The binder covered a surface of the type IV secretion protein VirB1 made of a helix, the loop leading into it, and an acidic stretch with exposed aromatic residues at the C-terminus. All structures and changes in binding described here were predicted by computation, and none was checked by measurement.

Target sequence: MLLQAAILSLAQQCAPDVAPHTMASLVVSESSGNPFAIGVVGMDLIDQPKTKEEAVAMAKTLMAQGARISGGLGQVYMGNWEKLGLTVDTVFEPCPNLTASSKVLGNCYERASAQMGEGQAALTAAFSCYYSNNFTRGFEKEGENKPSYLMMIASNSEKLKGVPEIQFKPSDIKEVDPAKKETAAPAEPAKALEELKEVKKEKESEPDDSMSWDVLGDFH

Starting binder, a three-helix minibinder of 64 residues: MLSEEEIEVIAKLDVALLRYKHNRSDREVRRAIKRLIRIARRKGYTGILRKFLRRLRRVIRRRR

The binder's first helix lay along target residues E54 to Q65 and reached the loop at G42 to I46. Its second and third helices gathered around the target's W213 and F219, and the third also touched that loop. Each candidate was compared with the template, meaning the best design up to that point. All edits were to the binder.

The first candidate carried L53I and R55K in the third helix. L53 had rested on target W213, while R55 had lain against D44 and I46 and hydrogen-bonded to the backbone of D44 and L45. The predicted outcome was no real change in binding, and the template stayed. I53 made no lasting contact, K55 kept the D44 bond and the I46 contact, and binder I10 now reached I46 too. Other binder residues around W213 probably made the L53 contact dispensable.

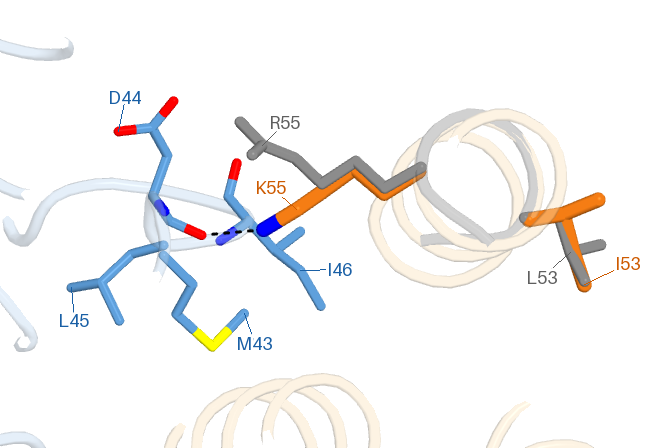
R55K and L53I near target M43 to I46, with the old binder laid onto the new pose, old side chains gray, new ones orange and target residues blue. Only one of the repeated predictions is pictured each time, with dashes for its possible hydrogen bonds; the text counts only contacts that most of the models share.

Next came D14L and Y20M in the first helix. D14 had sat against target M43, L45 and I46, bonding to the I46 backbone, and Y20 had bonded to D218 and leaned on F219. Here was the deal with this variant: it was predicted to bind far worse. It could not be placed reliably on the target. Both edits removed a hydrogen-bonding group, which may have mattered, but their effects could not be separated.

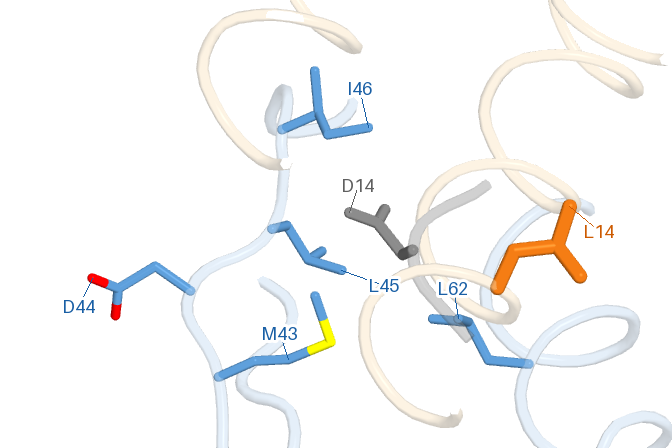
D14L laid onto the earlier pose, with target M43 to I46 and L62.

K34E in the second helix was paired with R64N at the binder's C-terminus. K34 had touched target F219 and bonded to the H220 backbone, while R64 had only grazed L216. What happened to predicted binding was that it stayed put, and neither edit was kept. E34 still touched F219 but lost the bond, and N64 had no stable partner. That even a charge reversal was tolerated suggested the lysine's bond contributed little.

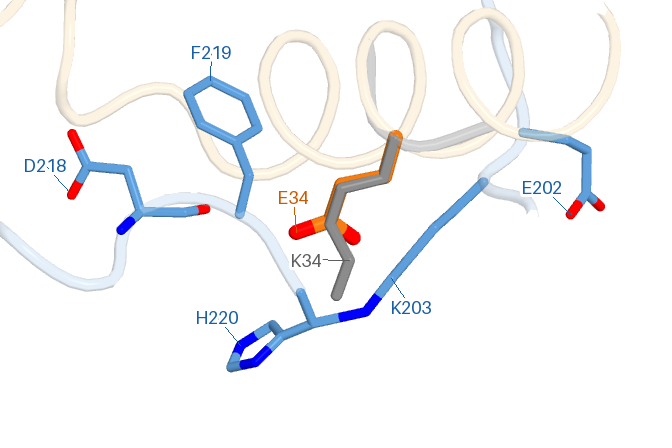
K34E near target D218, F219 and H220, with the old binder laid onto the new pose.

I10V shortened a first-helix side chain that had rested on target M58. Honestly, this mutant looked like a step backward in the prediction. No dependable pose emerged. Valine is one carbon smaller than isoleucine and somewhat less suited to a helix, so it may have loosened either the fit against M58 or the binder's own structure.

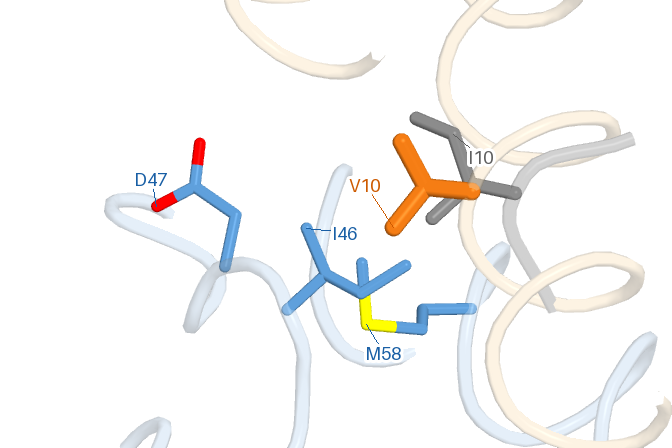
I10V with target I46, D47 and M58.

L18D put an acid where the first helix had met target G42 and M43. Note on L18D: predicted binding went down. The model left the binder's position uncertain. A plausible reason was the cost of holding a negative charge against a methionine and a glycine, with no positive partner among those contacts.

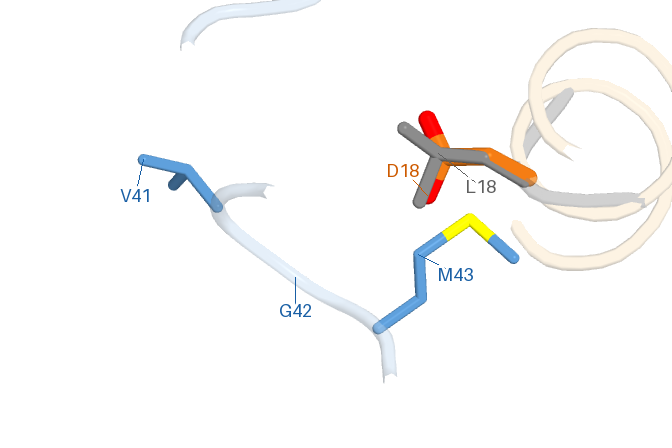
L18D laid onto the earlier pose, with target V41, G42 and M43.

Another candidate combined E8V and L18V. E8 had only brushed target T61, and L18 had covered G42 and M43. The predicted outcome was a large loss of binding, with no trustworthy pose. Two valines, which branch close to the backbone, may have strained the first helix, though neither could be blamed individually.

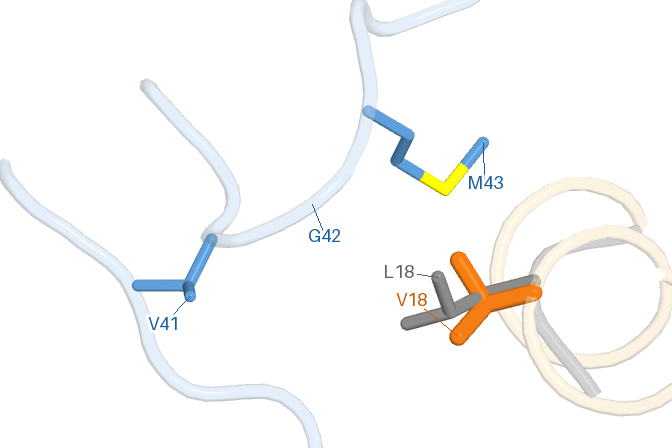
L18V laid onto the earlier pose, with target V41, G42 and M43.

F52H changed a third-helix ring that had lain against target I46. The deal with this variant was that it was predicted to bind far better, and it became the template. H52 still lay against I46, while binder D14 lost its contact and bond with I46 and binder K34 eased away from F219. These contacts did not explain the gain. A smaller, more polar ring may simply have suited this spot beside the target loop, and as a lone edit it could take the credit.

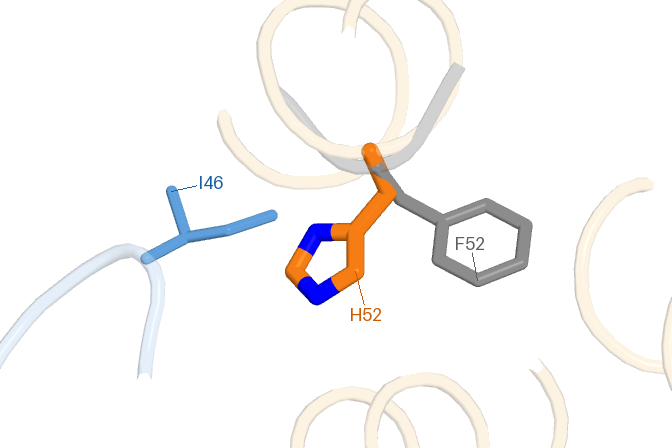
F52H beside target I46.

On the H52 template, M1Q was combined with I10V. M1 had made only glancing contact with target T51 and E54, as had I10 with M58. What happened to predicted binding was that it went down. The binder settled in a different position, with Q1 skimming E54 and V10 skimming M58. Since I10V had already done harm alone, it was the likelier cause.

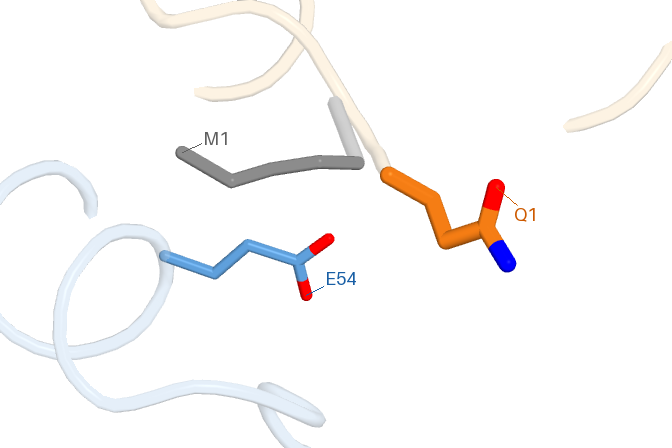
M1Q near target E54, with the old binder laid onto the new pose.

E8L and R64Y followed. E8 had been just within reach of target T61, and R64 in this template rested on L216. Honestly, this mutant looked like a big step backward in predicted binding. No reliable placement was found. Both edits traded a charged residue for a more hydrophobic one at the interface margin. E8 had now been replaced in two poor candidates, but never alone.

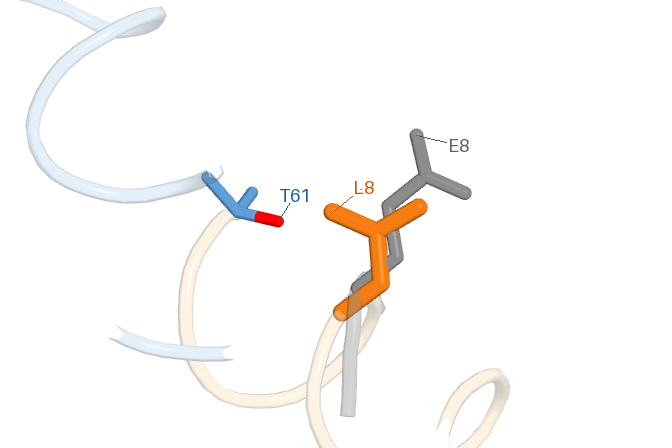
E8L laid onto the earlier pose, with target T61.

L18Q was tried with L56A. L18 had touched target G42 and M43, and L56 in the third helix had touched both W213 and F219. Note on this pair: predicted binding fell sharply. The complex could not be modelled with confidence. Alanine would leave a gap against the two aromatic rings, making it a natural suspect, although glutamine may have contributed.

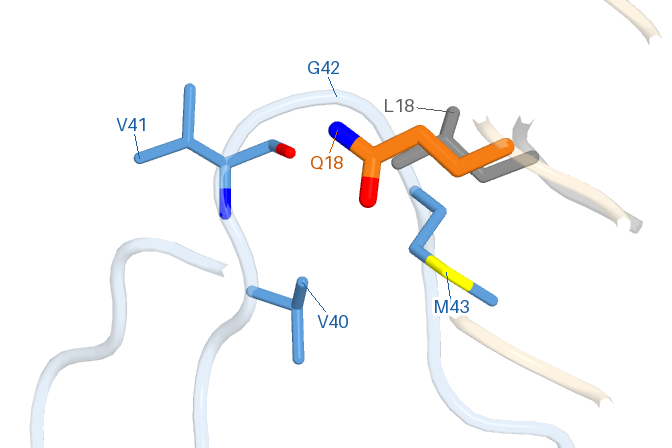
L18Q laid onto the earlier pose, with target V40 to M43.

The next pair was R30K and L56I. R30 in the second helix had lain over target D218 and F219 and bonded to the D218 backbone, while L56 had bridged W213 and F219. The predicted outcome was a large loss of binding, and the pose was uncertain. Both edits conserved chemical character, so shape probably mattered. Lysine lacks arginine's reach and flat tip, and isoleucine branches earlier than leucine.

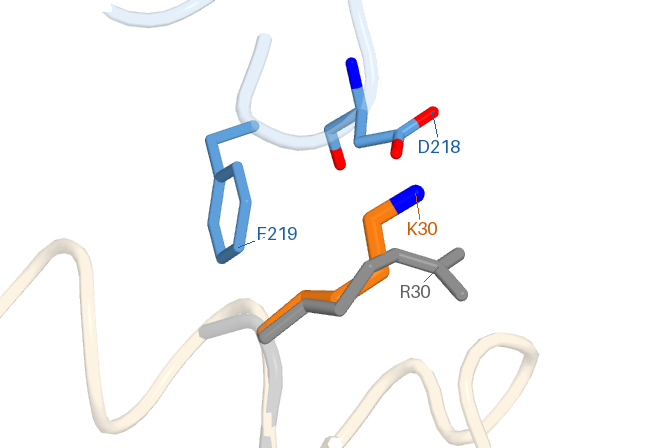
R30K laid onto the earlier pose, with target D218 and F219.

K12M and R63L replaced two basic residues. K12 had lain along target T61 and Q65, and R63 had formed a salt bridge with D218. So here was the deal: the variant was predicted to bind far worse. It had no convincing pose. Losing the salt bridge, or positive charge generally, could have hurt against this acidic target, but the two edits were not tested apart.

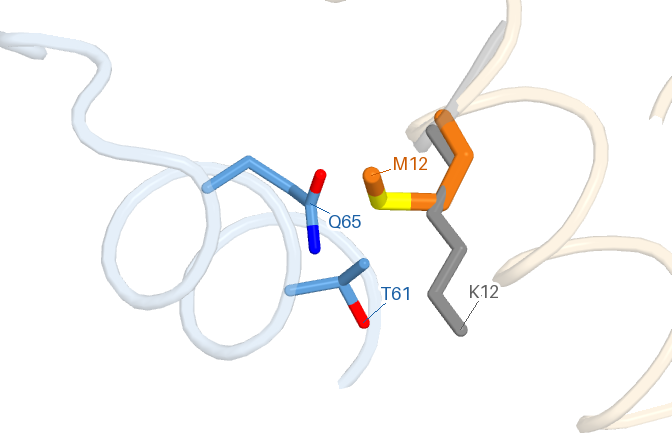
K12M laid onto the earlier pose, with target T61 and Q65.

L18N was paired with K34R. L18 had touched target G42 and M43, while K34 in this template only brushed F219 and H220. What happened to predicted binding was that it went up, and both edits entered the template. N18 kept the M43 contact, and R34 lay against F219 and H220 and bonded to the H220 backbone. Binder V15 took over from D14 against M43, and D14 regained its bond to the I46 backbone. Arginine's longer reach may have helped, though the credit could not be divided. Asparagine's acceptance suggested that aspartate, of similar size, had suffered from its charge.

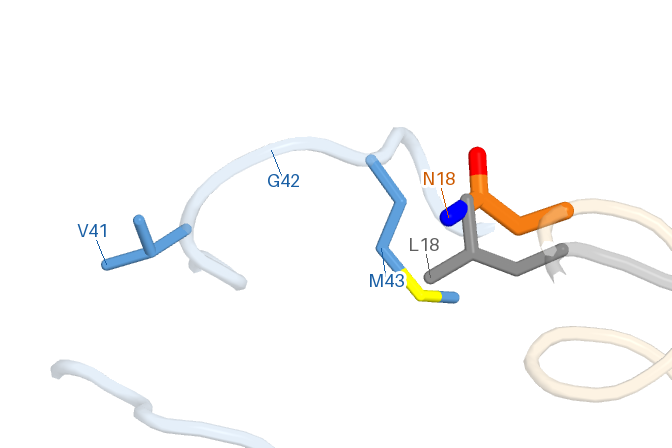
L18N with target V41, G42 and M43.

M1Q and L2K then altered the binder's N-terminus. M1 had rested on target T51, and L2 had touched E54 and bonded to it through its own backbone. Honestly, this mutant looked like a predicted improvement, and it became the template. Q1 only grazed E54. K2 kept the backbone bond but sat near the like-charged target K50, and binder D14 again lost its I46 bond. The contacts offered no clear explanation, although polar residues may have suited this exposed end.

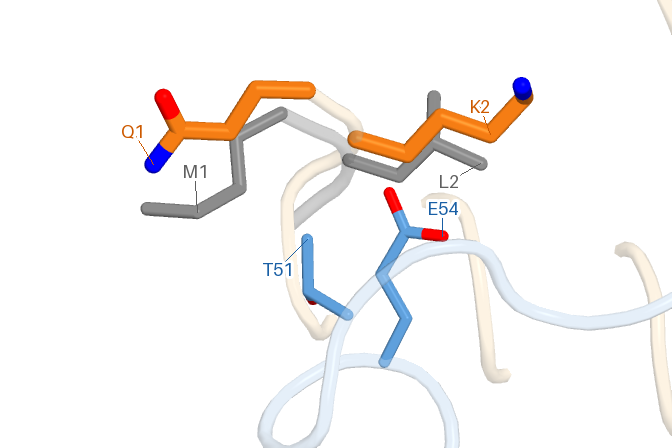
M1Q and L2K with target T51 and E54.

Y20F and R30N changed two residues that had each touched target F219 and hydrogen-bonded to D218, R30 through the target's backbone. Note on this pair: predicted binding stayed put, and so did the template. The binder moved, leaving F20 without a lasting contact, bringing N30 and R34 against L216, and parting K2 from K50. The new arrangement apparently offset the lost bonds. This tolerance at position 30 also pointed toward L56I as the likelier problem in the earlier R30K pair.

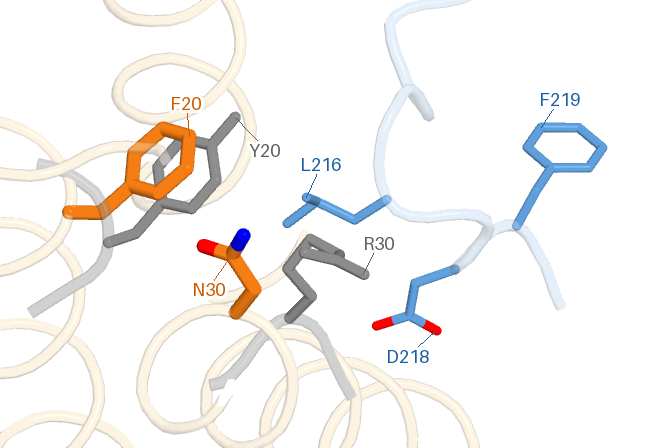
R30N and Y20F with target L216, D218 and F219.

Q1F was combined with I60M. Q1 had skimmed target E54, and I60 in the third helix had sat against L216 and F219. The predicted outcome was a large loss of binding. F1 spread over D47, E54 and M58, and binder K2 lost its backbone bond to E54. M60 touched D214, V215 and L216 but left F219. The new contacts, including some from binder R34 and R55, apparently did not make up for those displaced.

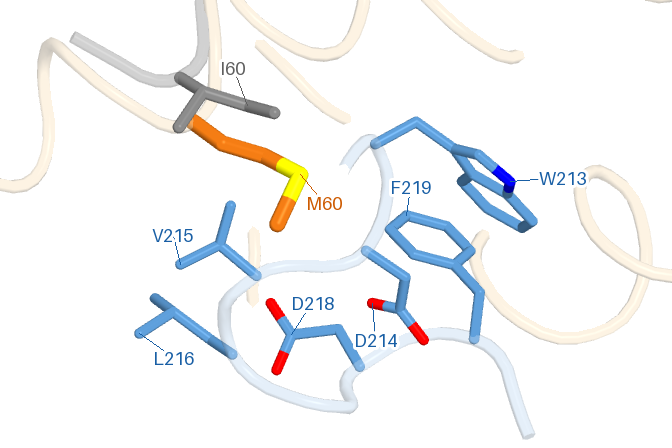
I60M with target W213 to L216, D218 and F219.

The best design overall carried M1Q, L2K, L18N, K34R and F52H. It was predicted to bind far better than the start, with a confidently modelled interface.

Final sequence: QKSEEEIEVIAKLDVALNRYKHNRSDREVRRAIRRLIRIARRKGYTGILRKHLRRLRRVIRRRR

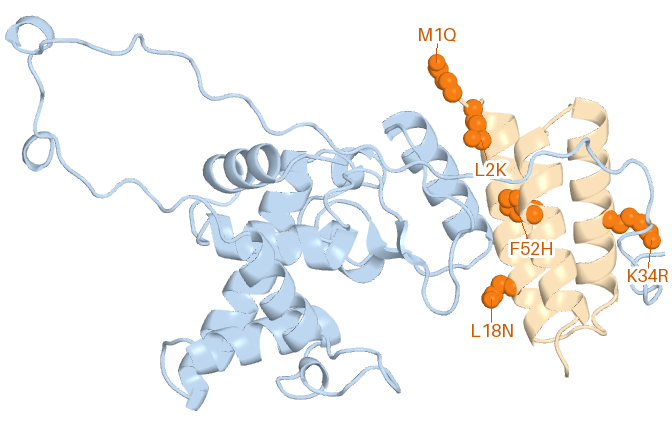
The final complex, with the target pale blue, the binder pale orange and side chains that differ from the start as orange spheres.

The predictions favored a binder that surrounded the target's W213 and F219 with well-fitted aliphatic side chains, supplied by I33, I37, L53, L56 and I60. Position 53 tolerated isoleucine, whereas every candidate that changed L56 or I60 did much worse, always alongside another edit. Against the target helix, binder I7 and A11 provided nonpolar contact, and isoleucine was preferred to valine at position 10. Beside the target loop, histidine at 52 was the clearest single gain, and position 18 accepted leucine or neutral asparagine.

Around that core, the favored design kept polar and basic partners. These were K51 for target D47, R34 and R41 for the backbone of the C-terminal stretch, and a backbone bond from position 2 to E54. Y20 and R30 bonded to D218 but could be replaced together. The predictions argued against aspartate at 18 and, less certainly because the edits came in pairs, against a bulky aromatic at position 1 or hydrophobic replacements for binder E8, K12, D14 and R63.